# A nanobody against a bacterial aldo/keto reductase

The surface covered on this bacterial aldo/keto reductase was a largely nonpolar patch of helices and loops, bordered by a strand. The binder was a nanobody (VHH) of 114 residues, numbered here sequentially along the chain rather than by an antibody scheme. All structures and binding effects below came from computation, not measurement.

Target sequence: RRANAILGEAGFAVSAVQNHYSLLYRSSEYAGILDYCRNNNMTFFAYMVLEQGALSGRYNTTRPMPVGSDRAVKYNPVLPQLEELTKAMAEMGKEKNASVAQVAIAWAISKGAVPLIGATKVQHVLDAAKASTFMLDNDEIKRLESLADDAGIDTRGSWEASMELIS

Starting nanobody: QVQLQESGGGLVQAGGSLRLSCAASGSSISNRFVGWYRQAPGKQREFVAISWVGATAYAGSVKGRFTISRDNAKNTVYLQMNSLEPEDTAVYYCNVRQGNTLYWGQGTQVTVSA

A model of the two together, with the target as the first chain:
Amino acid sequence: RRANAILGEAGFAVSAVQNHYSLLYRSSEYAGILDYCRNNNMTFFAYMVLEQGALSGRYNTTRPMPVGSDRAVKYNPVLPQLEELTKAMAEMGKEKNASVAQVAIAWAISKGAVPLIGATKVQHVLDAAKASTFMLDNDEIKRLESLADDAGIDTRGSWEASMELIS
Amino acid sequence: QVQLQESGGGLVQAGGSLRLSCAASGSSISNRFVGWYRQAPGKQREFVAISWVGATAYAGSVKGRFTISRDNAKNTVYLQMNSLEPEDTAVYYCNVRQGNTLYWGQGTQVTVSA
Repeated sequence: RRANAILGEAGFAVSAVQNHYSLLYRSSEYAGILDYCRNNNMTFFAYMVLEQGALSGRYNTTRPMPVGSDRAVKYNPVLPQLEELTKAMAEMGKEKNASVAQVAIAWAISKGAVPLIGATKVQHVLDAAKASTFMLDNDEIKRLESLADDAGIDTRGSWEASMELIS
Repeated sequence: QVQLQESGGGLVQAGGSLRLSCAASGSSISNRFVGWYRQAPGKQREFVAISWVGATAYAGSVKGRFTISRDNAKNTVYLQMNSLEPEDTAVYYCNVRQGNTLYWGQGTQVTVSA
């Protein structure tokens, strides 16, 4: 998206940043970009919040992503490592009448991000709306982040590997 | 920190309309999740409508009858309620979400008589 560049050209202050952000990829948080946006009344748009479905609760080792897709190549090998995280998300979701995907989105919202979710506009709008209606407490957030860290998944690899193949 | 003040509630006959307002102060509501909820006596508070960056969503029971909108210059969100039914009787609350914090208004009573 180019919204912040367009606003800057019209003489408005830069109002938004758009970066990859999920339980499995928190680089913008560690770089202080989330705090910067909060302190400057800027919106942080998060994309790939569900990691192309890996954090949706639909896929696991017995029900992997359909073979033959780029996402299956990237994520199917690490579905075993995600099991404890998605199980915790499902438990929290039961208490909130929410899906695993909606818990993942609620986590991103709790961090101060506005999620940009997926390819189909209608369902992802409804998921974001539902996710915004309930709160994760600090212990729940800490647990999800700890389980995501313990999963040890390198989400940089596929993106960086793609760049290395260019020549 | 955001402070919210609802207004526009009252008594109306079934089939009528009301427009609720939620004036925000202390911080801009631009690009925030801003919502309307309602609570009838003896019931749990329920979702009515929500608005954020270019998007809205509604509870099924009010879709097509209620419209959420906002005026960012006035830092105010609205709920236009048409074709009101007695089942819409409740205290209506607005909220705004900032990270993991919800700020609530005090509520405004809407009563729909048969």

In the starting model, the binder's CDR1 lay against target T43, I109, P115 and S132. CDR2 covered the target helix carrying V125, A128 and A129 and also reached F45, while framework residues Y37 and F47 met target T133. CDR3 lay across target I109, S110 and the stretch from S132 to L136. Each trial made one mutation in the best design so far and was compared with that design.

## CDR3 and the target loop around M135

Trial 1, R97D in CDR3, was predicted to be strongly destabilizing for binding. The arginine had rested against target I109 and M135 and hydrogen-bonded to the backbone of target S132 and F134. With aspartate, no reliable bound arrangement emerged. A short, negative side chain cannot donate hydrogen bonds to backbone carbonyls as arginine does, which probably explained the loss. R97 was retained.

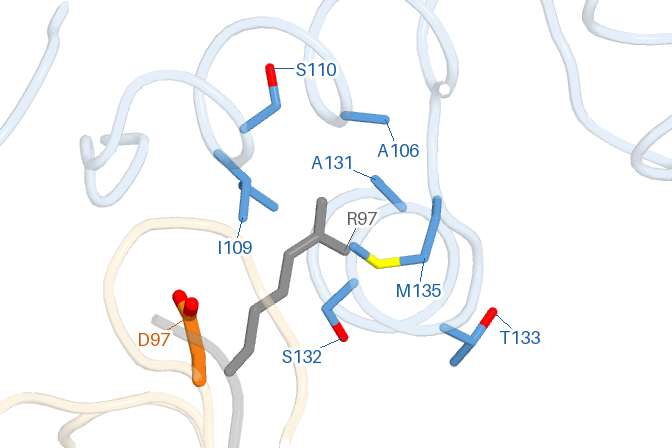
R97D overlaid on the earlier pose, with the old side chain in gray, the new one in orange and target residues, including I109, S132 and M135, in blue. These views use one predicted model apiece and draw its polar contacts as dashes; some don't hold up in repeat predictions, and the text doesn't count them.

In trial 2, the CDR3 variant N100L behaved as a severely compromised binder in the prediction. The asparagine had touched target S110 and M135 and made a hydrogen bond to the backbone of target L136. Leucine is similar in size but has no polar group to make that bond, and the variant could not be placed on the target with any certainty. It was dropped.

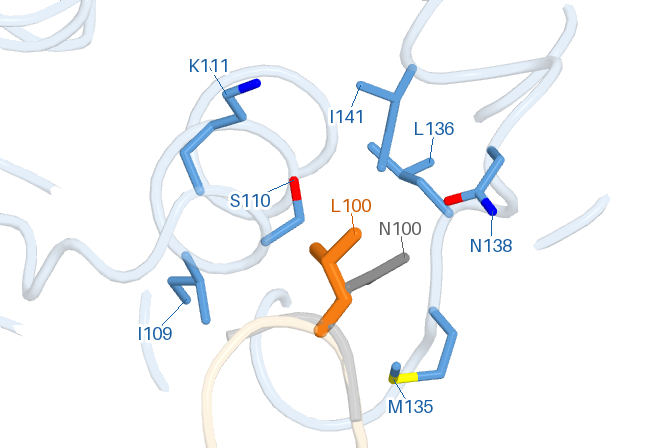
N100L overlaid on the earlier pose, near target S110, M135 and L136.

Trial 3, L102M, also in CDR3, produced tighter predicted binding. The leucine had contacted only target M135, whereas methionine kept that contact and added target T133. Its longer, unbranched side chain probably spread more easily over this stretch while remaining nonpolar. L102M was carried forward.

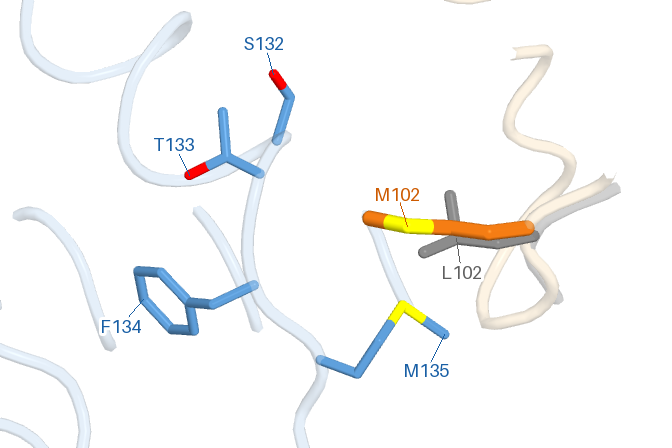
L102M beside target S132, T133, F134 and M135.

For R97T in trial 4, the computed change in binding was a decrease. In the best design so far, the arginine lay against target I109 and S132 and hydrogen-bonded to the backbone of target A131, S132 and F134. The threonine variant adopted a different pose, in which T97 touched target S27, outside the original site. Threonine was presumably too short to make the bonds that had held the nanobody in place, and it was not kept.

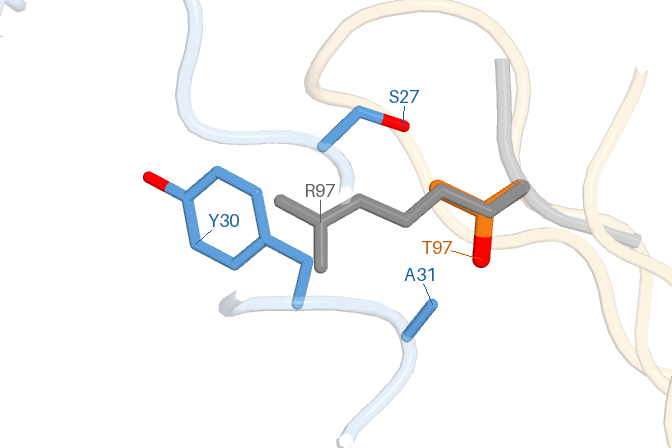
R97T with the old binder overlaid on the new pose, near target S27, Y30 and A31.

Trial 5, R97N, was strongly destabilizing for the modelled complex. No dependable pose replaced the one in which arginine bonded to the target backbone at A131, S132 and F134. Asparagine can donate hydrogen bonds, so polarity alone did not appear to be enough, and arginine's reach and positive charge may both have mattered. The mutation was discarded.

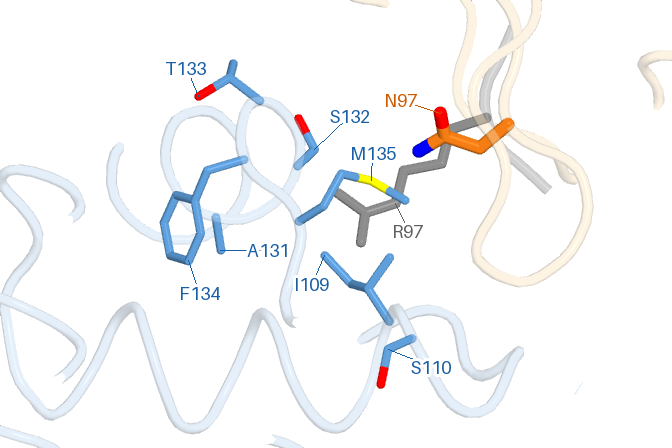
R97N overlaid on the earlier pose, near target I109, A131, S132 and F134.

In trial 6, the CDR3 variant G99Q was predicted to be a poorer binder. The glycine had only grazed target I109, S110 and G112. Glutamine made firmer contact with G112, but that brought no benefit. The contacts did not explain the decline, although a side chain here may have crowded the loop or restricted a backbone shape that glycine allowed. G99 stayed.

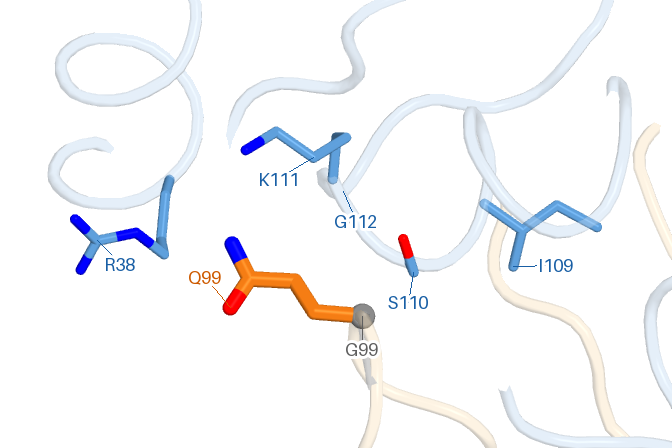
G99Q near target I109, S110, K111 and G112.

## CDR2 and the target helix from V125 to A129

Trial 7, W52P in CDR2, gave much weaker predicted binding. The tryptophan had covered target V125, A128 and A129, where the small alanines left room for a broad ring. Proline held no lasting contact with the target, and a new contact between binder A55 and target V125 did not compensate. Losing so much nonpolar surface was the likely cause, though proline may also have distorted the loop. W52 was retained.

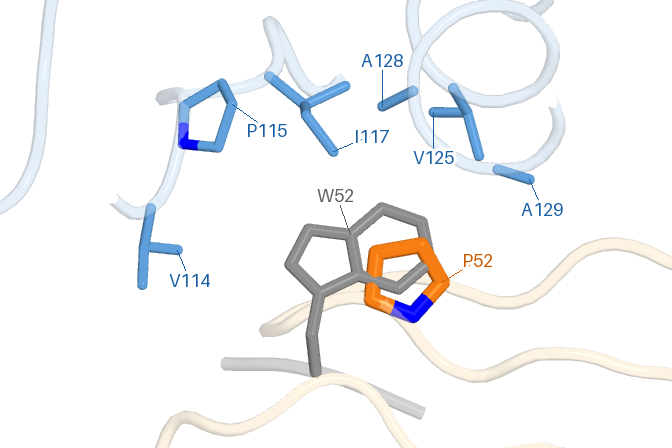
W52P near target P115, V125, A128 and A129.

With A57V in trial 8, again in CDR2, predicted binding increased. The alanine had scarcely reached target A129, while valine sat against target V125, L126 and A129. Its additional methyl groups plausibly filled space over this hydrophobic helix face and buried more of it. A57V joined L102M in the best design so far.

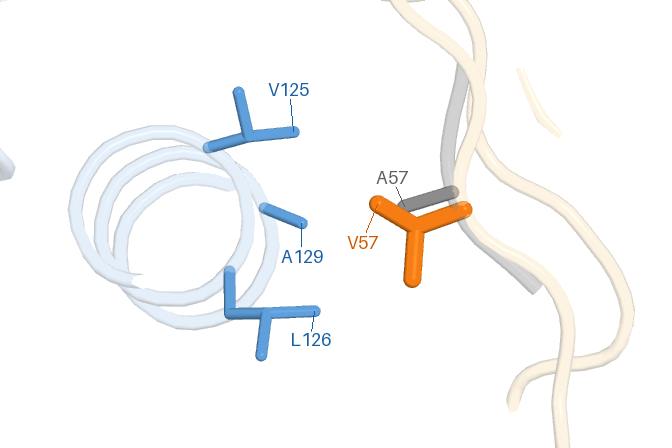
A57V beside target V125, L126 and A129.

## CDR1 and CDR3, from the rim to the center

Trial 9, S27Q in the binder's CDR1, was computed to be about neutral for binding. Neither serine nor glutamine kept any consistent contact with the target. Exchanging one polar side chain for another away from the interface probably left the complex much as it was, and the serine was left in place.

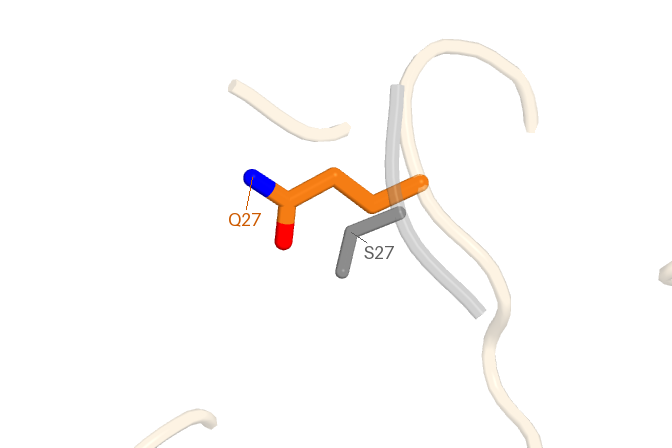
S27Q in the binder, with no target residue close enough to be drawn.

In trial 10, R97L behaved as a far poorer binder in the model. The arginine had combined contact with target I109 and hydrogen bonds to the backbone of target A131, S132 and F134. Leucine could in principle have supplied the nonpolar contact, but not the bonds, and no credible pose was found. Hydrophobic bulk seemed to be no substitute for the polar tip, so the mutation was rejected.

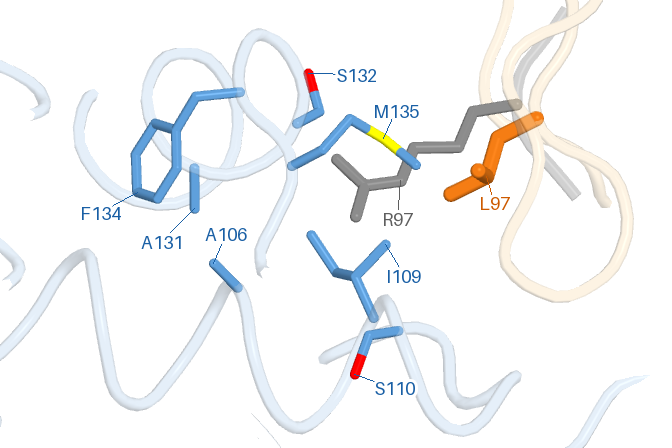
R97L overlaid on the earlier pose, near target I109, A131, S132 and F134.

Trial 11, R97Y, produced far weaker computed binding. The arginine's bonds to the target backbone from A131 to F134 gave way to a complex with no well-defined arrangement. Tyrosine is long and has a hydroxyl, but its rigid ring and lone donor probably could not mimic a flexible chain ending in a guanidinium group. R97 was kept.

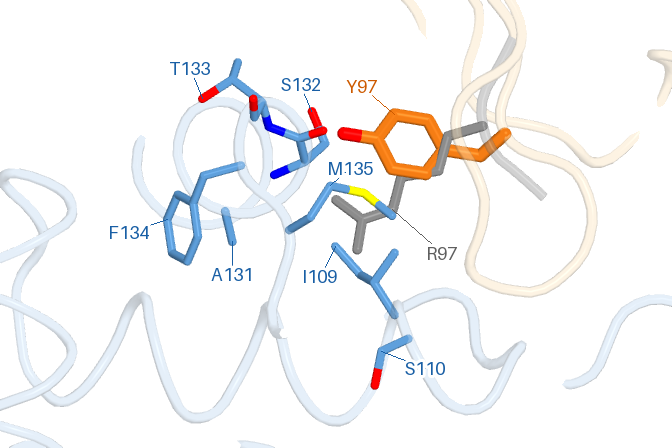
R97Y overlaid on the earlier pose, near target I109, A131, S132 and F134.

For F33L in trial 12, a CDR1 mutation, the predicted change was a large decrease in binding. The phenylalanine had nestled against target I109, P115 and S132, between the areas covered by CDR2 and CDR3. The leucine variant had no trustworthy pose. Because leucine is also hydrophobic, the size and flat shape of the ring were probably what this spot needed. The mutation was dropped.

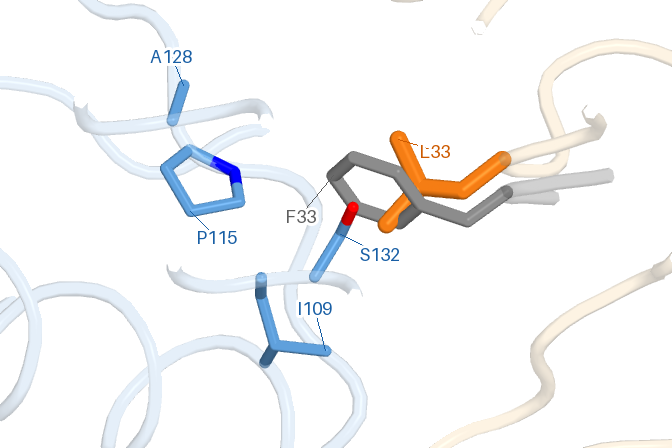
F33L near target I109, P115, A128 and S132.

Trial 13, N100Y, was predicted to destabilize binding severely. In the best design so far, the asparagine touched target S110 and M135, bonded to the backbone of target L136, and formed a main-chain hydrogen bond with the backbone of S110. With tyrosine, the model settled on no clear complex. The ring was probably too large for the space, with its hydroxyl too far out to replace the amide. N100 stayed.

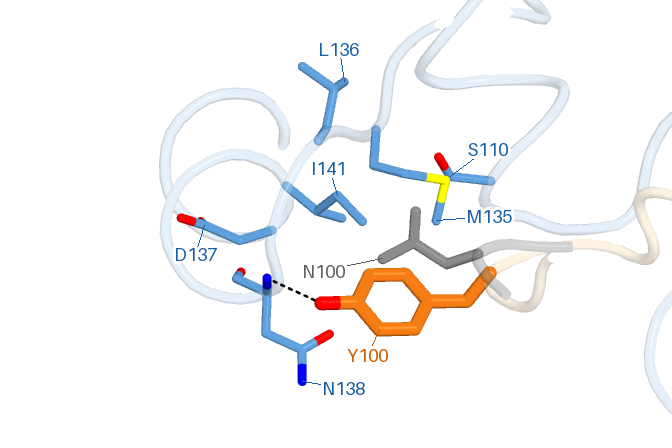
N100Y near target S110, M135, L136 and N138.

Trial 14, R32K in CDR1, yielded an improved binder in the prediction. The arginine had made no persistent contact with the target, and lysine only brushed target N41. Meanwhile, binder N31 lost its hydrogen bond to target T43, bonding in the resulting design to target N41 and the backbone of M42. The charge was unchanged, so a small resettling of CDR1 may have helped, but the contacts gave no clear reason for the gain. R32K was carried forward with A57V and L102M.

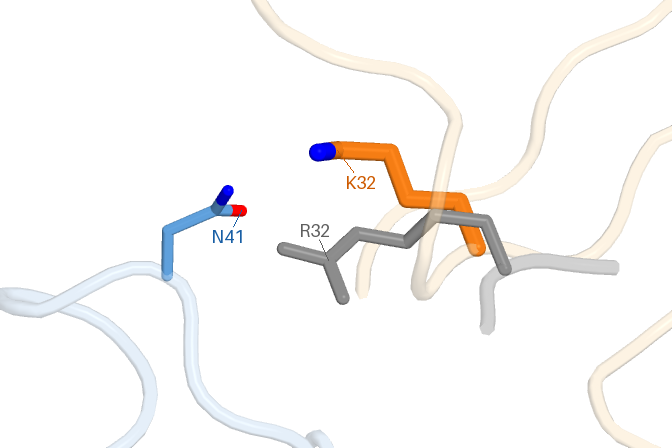
R32K beside target N41.

In trial 15, R97Y was made on this updated design and led to much weaker predicted binding. The arginine still lay against target I109 and S132 and bonded to the backbone of target A131, S132 and F134, and tyrosine again left the pose unresolved. The change in CDR1 had apparently not eased the dependence on these bonds. The variant was discarded.

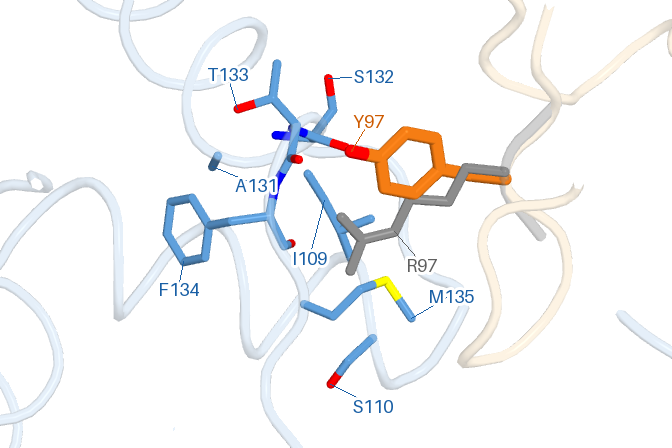
R97Y overlaid on the earlier pose, near target I109, S132, F134 and M135.

When N100Y was repeated in trial 16, computed binding fell sharply. The asparagine had kept its hydrogen bonds to target S110 and L136 and its contact with target M135, while the tyrosine variant once more lacked a convincing pose. This supported the inference that the spot suited a compact polar group, and the mutation was not adopted.

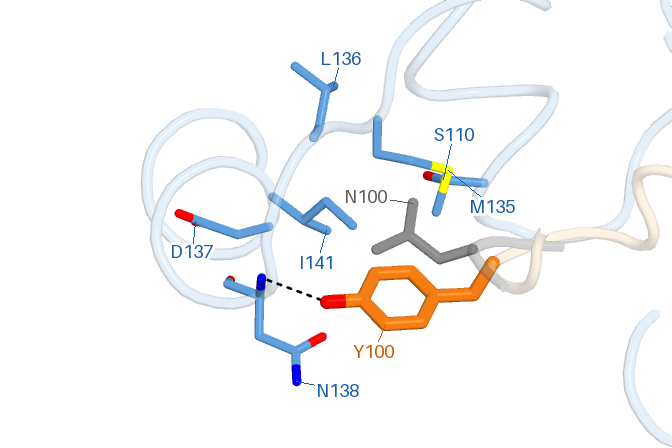
N100Y near target S110, M135, L136 and I141.

Trial 17, S28A in the binder's CDR1, was essentially neutral for predicted binding. Serine and alanine both made only glancing contact with target N41. The hydroxyl therefore seemed to contribute little at this edge of the interface, and the design kept its serine.

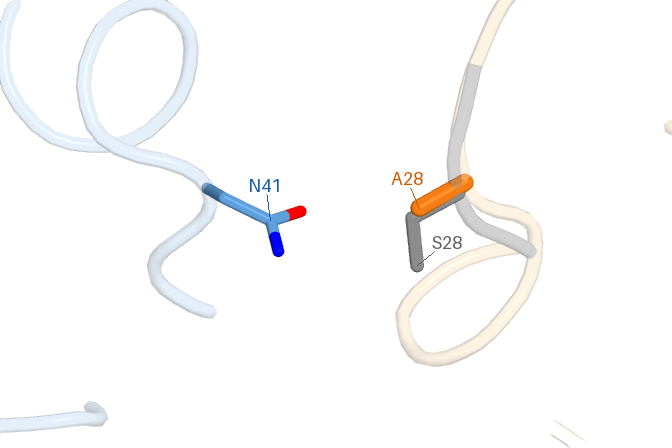
S28A beside target N41.

In trial 18, N100G was modelled as a heavily compromised binder. Glycine removed the side chain that had touched target S110 and M135 and bonded to the backbone of target L136, and no reliable pose remained. Glycine could in principle still form the main-chain bond to S110, so that bond alone was probably insufficient, and added loop flexibility may also have hurt. N100 was retained.

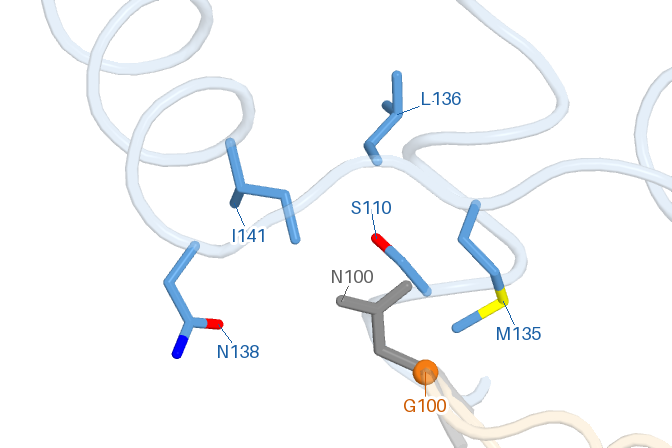
N100G near target S110, M135 and L136.

## What the target wants from a binder

The best design overall was R32K/A57V/L102M, reached in trial 14. It was predicted to bind far better than the starting nanobody, with a well-defined modelled interface.

Final nanobody: QVQLQESGGGLVQAGGSLRLSCAASGSSISNKFVGWYRQAPGKQREFVAISWVGATVYAGSVKGRFTISRDNAKNTVYLQMNSLEPEDTAVYYCNVRQGNTMYWGQGTQVTVSA

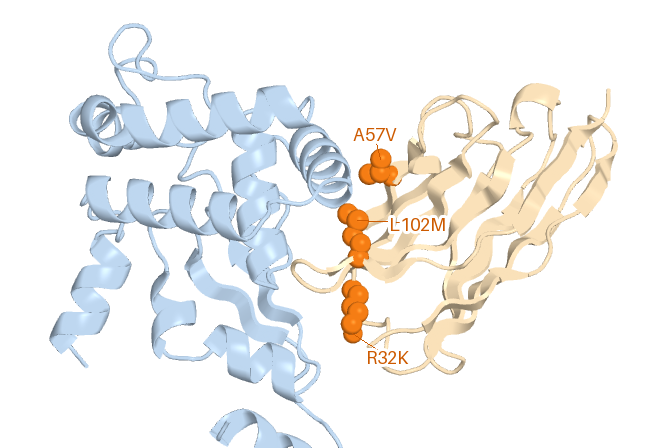
The whole final complex, with the target in pale blue, the binder in pale orange and the side chains that differ from the start as orange spheres.

The predictions favored a binder that satisfied the exposed target backbone from A131 to L136 with well-placed hydrogen bonds. Binder position 97 needed arginine, whose long side chain reached the backbone of target A131, S132 and F134. Position 100 needed the compact amide of asparagine, which bonded to target L136 while its main chain paired with target S110. Every replacement tried at either position lowered predicted binding, usually by a wide margin.

Around these polar anchors, the predictions favored close nonpolar contact. Aromatic rings suited binder position 33, against target I109 and S132, and position 52, over target V125, A128 and A129. Gains came from modest hydrophobic changes where contact had been thin: valine at binder position 57 on that same helix, and methionine at 102 along target T133 to M135. At the rim, lysine was preferred to arginine at binder position 32 for reasons that remained unclear, while the changes at binder positions 27 and 28 mattered little.

The changes to avoid, according to these predictions, were replacing binder R97 or N100, trading the rings of F33 or W52 for smaller side chains, and putting a side chain as large as glutamine in place of G99.